Student: The target is large ribosomal subunit protein uL16: MLSPKRTKFRKQHKGRIHGPAKAGTSLNFGAYGLKAMEPERLNAREIEAARRAITRHMKRAGRVWIRIFPDVPVSKKPAEVRMGSGKGAPEFWVAKVKPGRILFEIDGVDLETAKEAMRLGQAKLSINTKFIARTV

The starting design is a 78-residue minibinder: MSLLERHVTAFLDDFLGDDPEFEDEWDIEDFGESLRLFVEAFVRRQGASEAELRGYLARAAERFEAFARRKREELRAQ

Here is the predicted structure of the unmutated complex.
């Protein structure tokens, strides 16, 4: 009876994000970036945790830009919604991310610092990412 | 309550309710700037007027000030 562990519905949620990103796929601000390599819904806490990890590693040196914002509200009803529940308020927010979308940009630090900062930021996220550097 | 107001209220509750750890006051203020940017980006995307945006940013600032005061107290207790 209580055996939902065998369902794969969580993977199916990611399937609603179709195709590669068409906007926000190149560096606009910094020399280095962190690019999403798979589709996902990133919540505000994930994005902020990644931002803080990046900023802390850079020890406030340089600059950090957030290129993705959690602008899709999600209602987090703990069980399937009963008909009489009414519409619940959103409990958290997500950004819908497509592969190729730039998540963060940084500048004002050397390459080795930038790589490690972005690695620590990626560790806070639930998706594979790619470190990129501006082509001169 | 409008849908936008519900969404902004829920966002503030979610973002501030996670209660992260901070290393110093700079870290607290940096967190507040992030909150402001998220609220601004969302409210502008919904097509709000400049007056509505100012109202939501003021609410976010009020909520953040209460949060920040508590977090500063926690830092001093370390």
């Amino acid at each position: 009876m209580l055996s939902p562990k065998r369902t794969k519905f969580r993977k199916q949620h990611k399937g609603r994000i179709h195709g590669p990103a068409k906007a926000g796929t190149s560096l606009n601000f910094g020399a280095y970036g962190l690019k999403a390599m798979e589709p996902e819904r990133l919540n505000a806490r994930e994005i902020e945790a990644a931002r803080r990890a990046i900023t802390r590693h850079m020890k406030r040196a340089g600059r950090v830009w957030i290129r993705i914002f959690p602008d899709v509200p999600v209602s987090k009803k703990p069980a399937e919604v009963r008909m009489g529940s009414g519409k619940g308020a959103p409990e958290f927010w997500v950004a819908k991310v497509k592969p190729g979308r730039i998540l963060f940009e940084i500048d004002g630090v050397d390459l080795e610092t930038a790589k490690e900062a972005m690695r620590l930021g990626q560790a806070k996220l639930s998706i594979n990412t790619k470190f990129i550097a501006r082509t001169v | 309550m409008s849908l936008l107001e519900r969404h902004v209220t829920a966002f503030l509750d979610d973002f501030l309710g996670d209660d992260p750890e901070f290393e110093d006051e700079w870290d607290i203020e940096d967190f507040g700037e992030s909150l402001r940017l998220f609220v601004e980006a969302f409210v502008r995307r919904q097509g709000a007027s400049e007056a509505e945006l100012r109202g939501y940013l003021a609410r976010a600032a009020e909520r953040f000030e209460a949060f920040a005061r508590r977090k500063r107290e926690e830092l001093r207790a370390q």

How does it sit?

Tutor: All structures and binding changes here are computed, and none is confirmed by measurement. Two binder helices and their connecting loop meet the target. In the first helix, His7 and Phe11 lean on target Trp93. Acidic residues in the loop and early second helix pair with target Arg45, Arg51, Arg52, Arg56 and Arg60. Further along, binder Phe38 rests in a hydrophobic patch, and the binder's own Arg45 pairs with target Asp71. Each design mutates the best binder so far, called the template.

Student: What does p.His7Tyr do? That histidine touches target Pro73 and Trp93.

Tutor: The design is predicted to bind more weakly. It cannot be placed reliably on the target, so contacts offer no explanation.

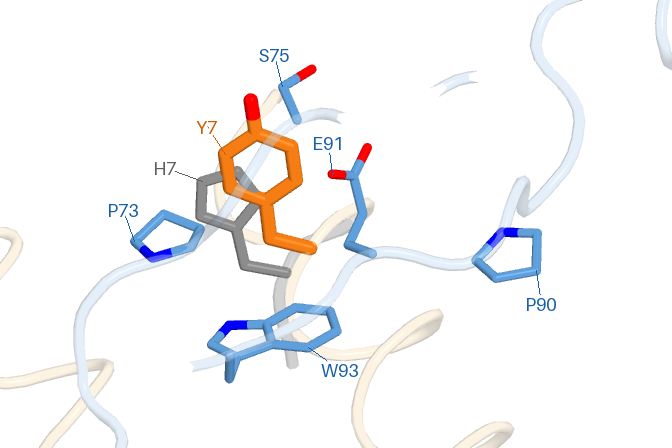
p.His7Tyr, with the old side chain gray, the new one orange and target residues blue, including Pro73 and Trp93. The close-ups each come from a single predicted structure, whose polar contacts are dashed; the text counts only contacts that most of the models share.

Student: And p.Phe11Leu + p.Asp14Glu in the first helix? Phe11 lies against target Ala44 and Trp93, while Asp14 grazes target Arg45.

Tutor: This is predicted to bind more tightly and becomes the template. Leu11 only brushes target Ala44, while Glu14 lightly reaches target Asn43, Ala44, Arg45, Phe92 and Trp93. Binder Ser34 gains a hydrogen bond to target Arg51. The helices may settle better, though neither mutation can be credited alone.

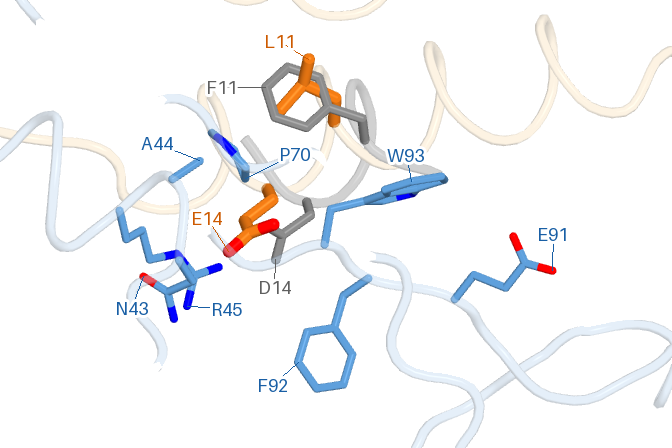
p.Phe11Leu + p.Asp14Glu beside target Asn43, Ala44, Arg45 and Trp93.

Student: What about p.Phe38Ile + p.Ala41Phe in the second helix? Phe38 contacts target Ala44, Ile47, Ile66, Phe69 and Pro70, and Ala41 meets that same Phe69.

Tutor: The calculation disfavors it. Ile38 keeps only target Phe69 and Pro70. The new Phe41 reaches target Phe69 and Asp71, but probably cannot make up for a less filled patch.

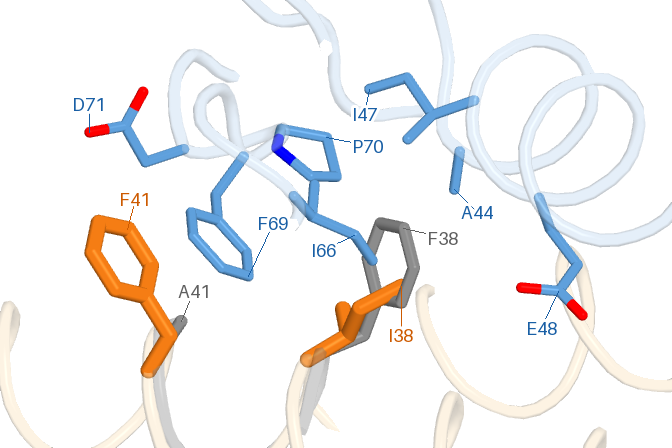
p.Phe38Ile + p.Ala41Phe with target Ile47, Ile66, Phe69 and Pro70.

Student: Binder Ser34 hydrogen-bonds to target Glu48 and Arg51, and binder Arg45 pairs with target Asp71. How does p.Ser34Glu + p.Arg45Tyr fare?

Tutor: It is predicted to bind much more weakly, with no dependable placement. Plausibly, glutamate repels target Glu48 while tyrosine gives up the salt bridge.

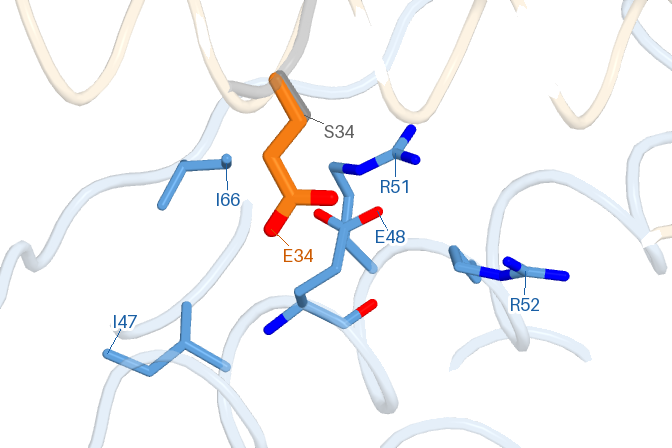
p.Ser34Glu overlaid on the template's pose, near target Glu48 and Arg51.

Student: And p.Phe31Tyr + p.Ser34Asp, changing that serine and a nearby second-helix ring that rests on target Glu48?

Tutor: It is strongly disfavored by the calculation, and its position is uncertain. An acid beside target Glu48 is again suspect, though the tyrosine may contribute.

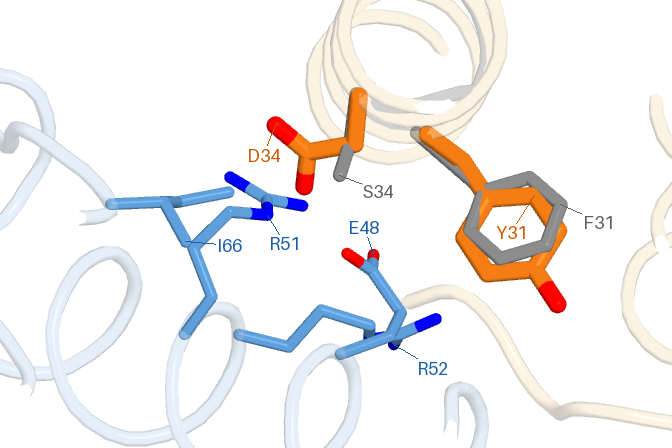
p.Phe31Tyr + p.Ser34Asp overlaid on the template's pose, near target Glu48, Arg51 and Arg52.

Student: What of p.His7Trp + p.Glu14Gln? His7 leans on target Trp93, and Glu14 skims the surface around target Arg45.

Tutor: The pair is predicted to destabilize the complex. Trp7 keeps target Trp93 and hydrogen-bonds to the backbone of target Pro70, while Gln14 retains the light contacts. Binder Phe38 loses target Ala44. Added bulk or lost charge may outweigh the new bond.

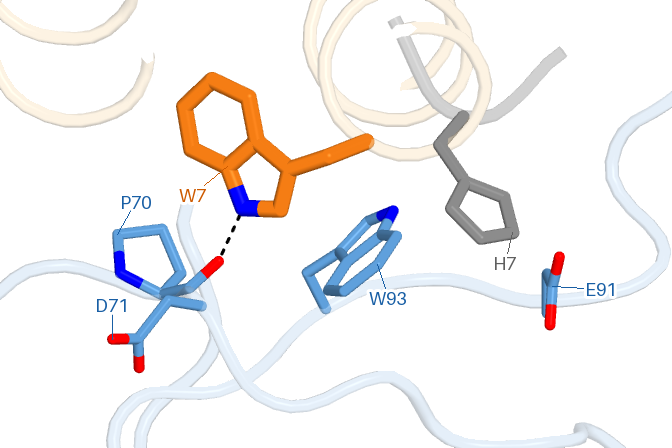
p.His7Trp with target Pro70 and Trp93.

Student: How about p.Phe31Lys + p.Phe38Arg, replacing the rings on target Glu48 and in the hydrophobic patch?

Tutor: Much weaker binding is predicted, and no trustworthy arrangement emerges. Burying a charge in that patch is probably costly, and the target's arginines may repel both new side chains.

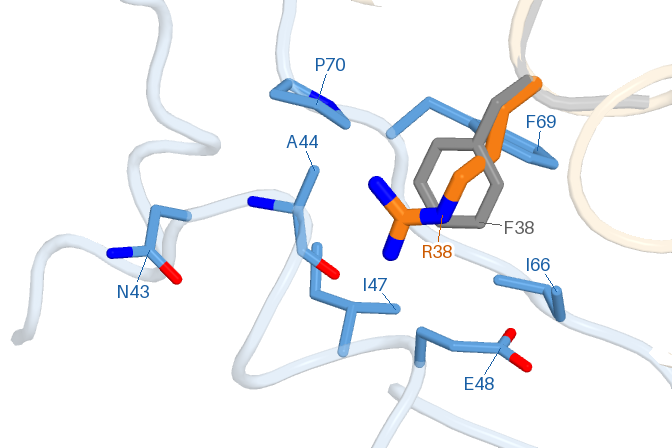
p.Phe38Arg overlaid on the template's pose, near target Ile47, Ile66, Phe69 and Pro70.

Student: And p.Glu21Met + p.Arg45Glu? Loop residue Glu21 hydrogen-bonds through its backbone to target Arg52 and Arg56, while binder Arg45 bridges to target Asp71.

Tutor: This is predicted to destabilize the complex greatly, leaving its geometry unresolved. A likely cause is that attraction to target Asp71 turns into repulsion, though the methionine may share the blame.

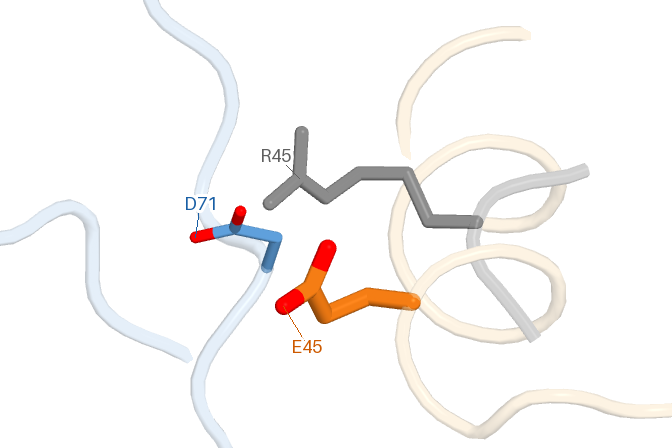
p.Arg45Glu beside target Asp71.

Student: In the loop, Pro20 touches target Arg52, and in the second helix, Leu37 grazes target Phe69. What happens with p.Pro20Tyr + p.Leu37Ala?

Tutor: Weaker binding is predicted. Tyr20 still meets target Arg52, but Ala37 has no lasting contact, and binder Phe38 loses target Ala44. Hydrophobic packing may loosen.

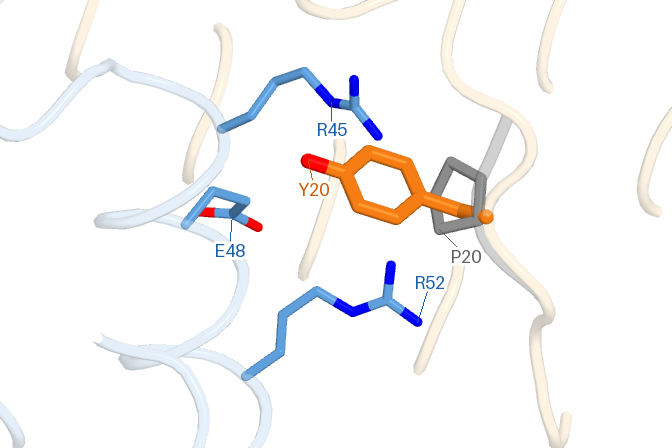
p.Pro20Tyr near target Arg45, Glu48 and Arg52, with the old binder overlaid on the new pose.

Student: And p.His7Arg alone, where histidine touches target Trp93?

Tutor: It is disfavored by the calculation. Arg7 still touches target Trp93, so the contacts do not explain why.

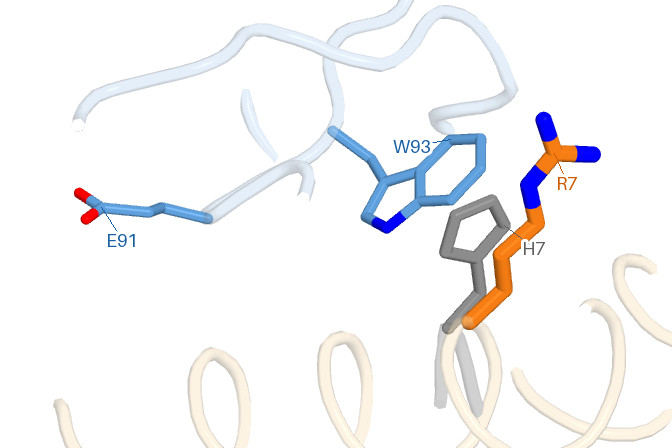
p.His7Arg beside target Glu91 and Trp93.

Student: What does p.Glu23Asp + p.Phe38Met do? Loop residue Glu23 lies along target Arg56 and pairs with it, while Phe38 fills the hydrophobic patch.

Tutor: The design is predicted to bind more weakly. Asp23 keeps the salt bridge without the packing, and Met38 reaches only target Pro70. Like isoleucine, methionine seems to cover the patch less well than a broad ring.

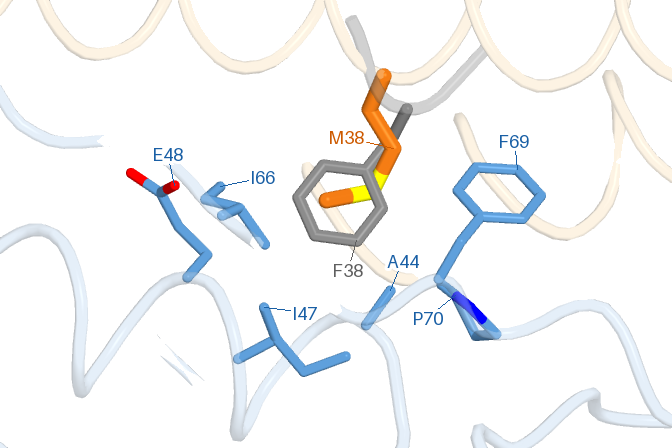
p.Phe38Met with target Ile47, Ile66, Phe69 and Pro70.

Student: And p.Leu11Ile + p.Arg45Lys? Leu11 brushes target Ala44, and binder Arg45 both rests against and pairs with target Asp71.

Tutor: Together they are predicted to destabilize the complex. Ile11 makes no persistent contact, and Lys45 keeps only the salt bridge. Lost packing may matter, as may isoleucine's poorer fit to a helix.

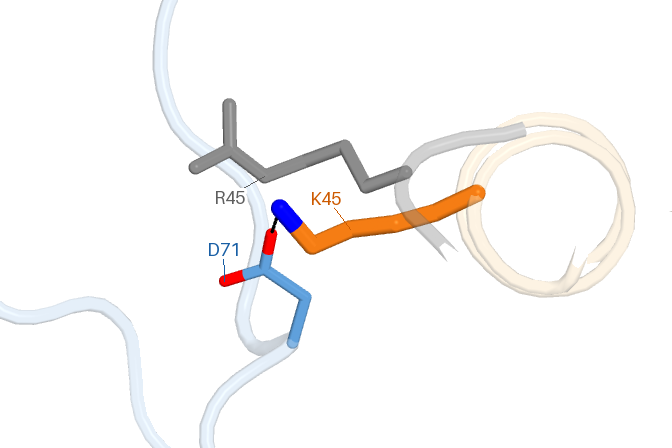
p.Arg45Lys beside target Asp71.

Student: Early in the second helix, Asp27 forms salt bridges with target Arg52 and Arg56. What about p.Asp27Glu?

Tutor: It is predicted to bind much more tightly and becomes the template. Glu27 lies against target Arg56 and pairs with it, while binder Asp18 picks up target Arg52. Binder Glu21 and Phe22 lose their contacts with that arginine. The longer side chain probably lets the charges pair more comfortably.

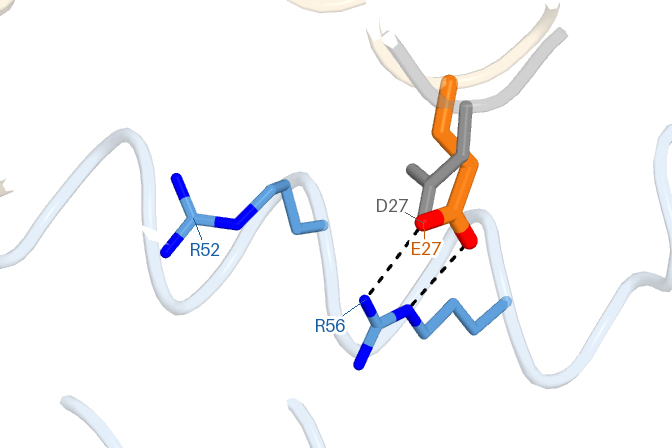
p.Asp27Glu with target Arg52 and Arg56.

Student: How does p.Glu14His + p.Glu21Lys fare? Glu14 skims target Arg45 and its surroundings, and the Glu21 backbone bonds to target Arg56.

Tutor: The calculation strongly disfavors it. His14 hydrogen-bonds to the backbone of target Glu91 and meets target Phe92 and Trp93. The Lys21 backbone bonds to target Arg52, which loses binder Asp18 and Pro20. Giving up two acids near so many arginines probably outweighs the added contacts.

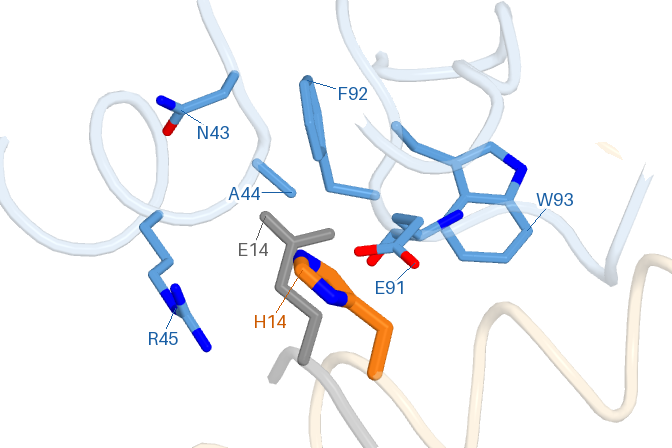
p.Glu14His near target Arg45, Glu91, Phe92 and Trp93.

Student: And p.Glu23Lys + p.Ser34Thr? Glu23 rests on target Arg56, and Ser34 bonds to target Glu48 and Arg51.

Tutor: This is predicted to bind far more weakly. Lys23 puts a positive charge beside target Arg56, and Thr34 touches both of serine's partners but hydrogen-bonds only to target Arg51. Repulsion and the lost bond could both contribute.

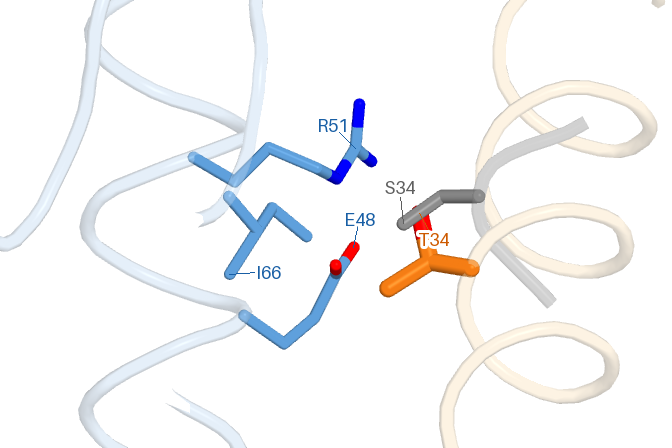
p.Ser34Thr with target Glu48, Arg51 and Ile66.

Student: What of p.Pro20Leu + p.Phe31Tyr? The proline meets target Arg52, and the phenylalanine target Glu48.

Tutor: The pair is predicted to destabilize the complex substantially. The binder shifts, with Leu20 grazing target Glu48 and Tyr31 meeting target Ile66. Binder Asp18 loses its bridges to target Arg45 and Arg52. The added hydroxyl may fit poorly, though Tyr31 never appears alone.

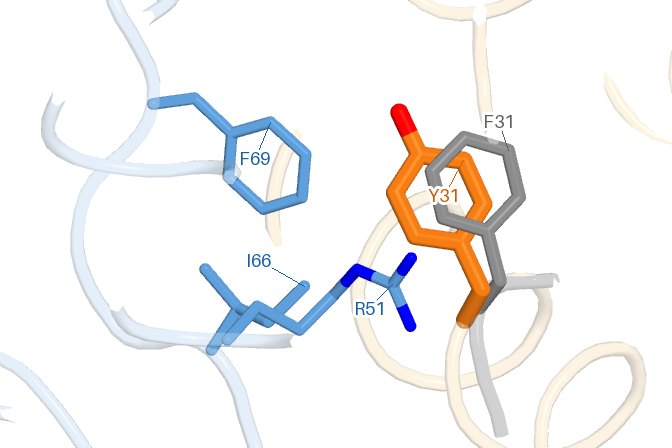
p.Phe31Tyr near target Arg51, Ile66 and Phe69, with the old binder overlaid on the new pose.

Student: And p.Glu14Gln by itself, where glutamate lightly touches the area around target Arg45?

Tutor: Much weaker binding is predicted. Gln14 keeps most of those light contacts, but binder Asp18 and Pro20 lose target Arg52, and binder Phe38 loses target Ala44. Since glutamine is similar in size, the negative charge is probably what matters.

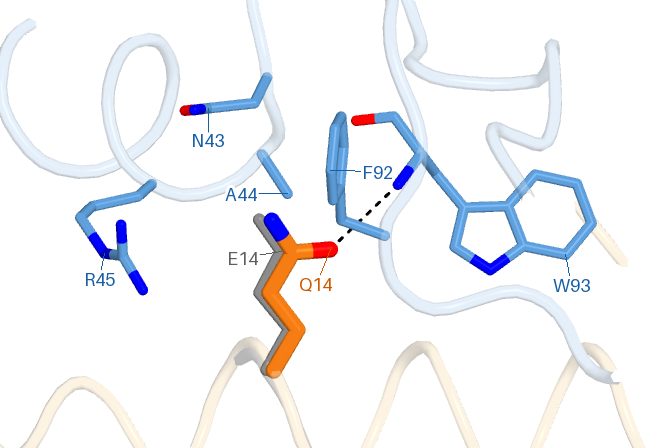
p.Glu14Gln beside target Asn43, Ala44, Arg45 and Trp93.

Student: What about p.Glu14Arg at the same spot?

Tutor: It is strongly disfavored by the calculation. Arg14 pairs with target Glu91 but sits close to target Arg45, and binder Asp18 again loses target Arg52. Repulsion likely costs more than the new bridge returns.

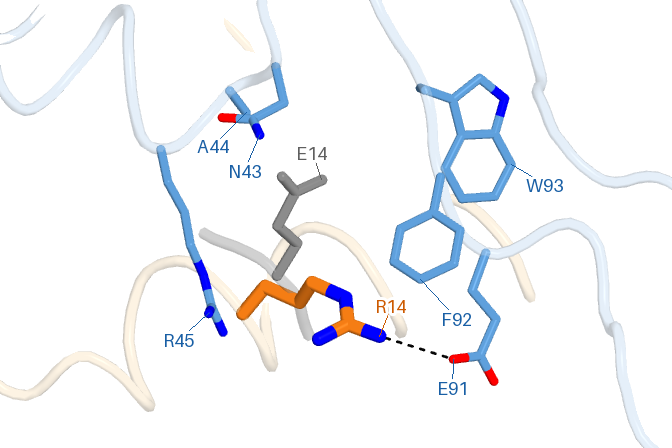
p.Glu14Arg near target Arg45 and Glu91.

Student: And p.Pro20Ile + p.Phe42Met? Pro20 touches target Arg52, while Phe42, in the second helix, rests on target Asp71 and Trp93.

Tutor: This is predicted to stabilize the complex and becomes the template. Ile20 lies against target Arg45, and Met42 only grazes target Pro70. Binder His7 gains a hydrogen bond to that proline's backbone, Glu14 gains one to target Asn43, and Ala10 meets target Trp93, although Asp18 loses its salt bridges. The first helix may seat better, but the two mutations cannot be separated.

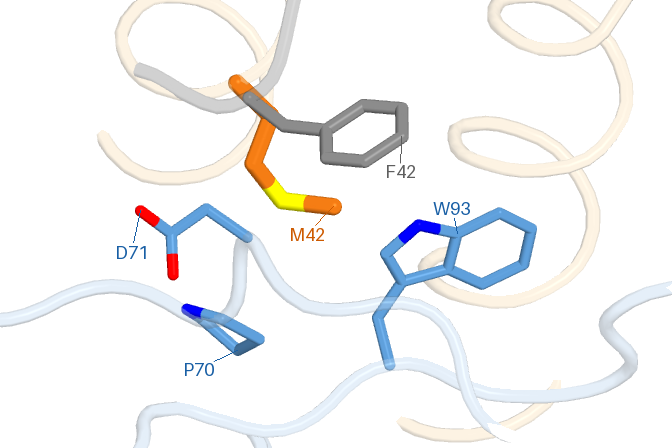
p.Phe42Met with target Pro70, Asp71 and Trp93.

Student: Which design is best overall?

Tutor: That template, which carries p.Phe11Leu + p.Asp14Glu + p.Pro20Ile + p.Asp27Glu + p.Phe42Met. It is predicted to bind much more tightly than the start, with a confidently modelled interface. Its sequence is: MSLLERHVTALLDEFLGDDIEFEDEWEIEDFGESLRLFVEAMVRRQGASEAELRGYLARAAERFEAFARRKREELRAQ

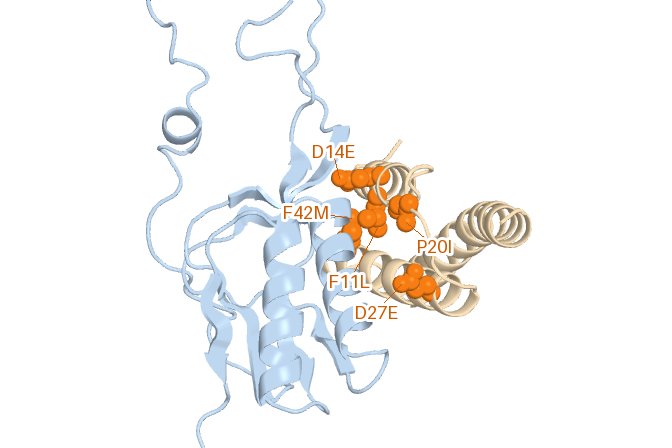
The final complex, with the target pale blue, the binder pale orange and side chains that differ from the start as orange spheres.

Student: So what does this target want from a binder?

Tutor: The predictions favor acids facing its arginines. The clearest cases are binder Glu27, reaching target Arg52 and Arg56, and binder Glu14, near target Arg45. In the final model, binder Asp19, Asp24 and Asp30 also pair with target Arg45, Arg60 and Arg51, respectively. Against target Trp93, binder His7 is preferred to tyrosine or arginine.

Evidence from paired mutations, which is less certain, favors binder Phe38 spanning the hydrophobic patch, Phe31 against target Glu48, a small Ser34 bonding to target Glu48 and Arg51, and binder Arg45 opposite target Asp71.

The predictions disfavor acids beside target Glu48 or Asp71, positive charges beside the target's arginines, and giving up the ring at binder position 38. New contacts are not expected to rescue a mismatched charge.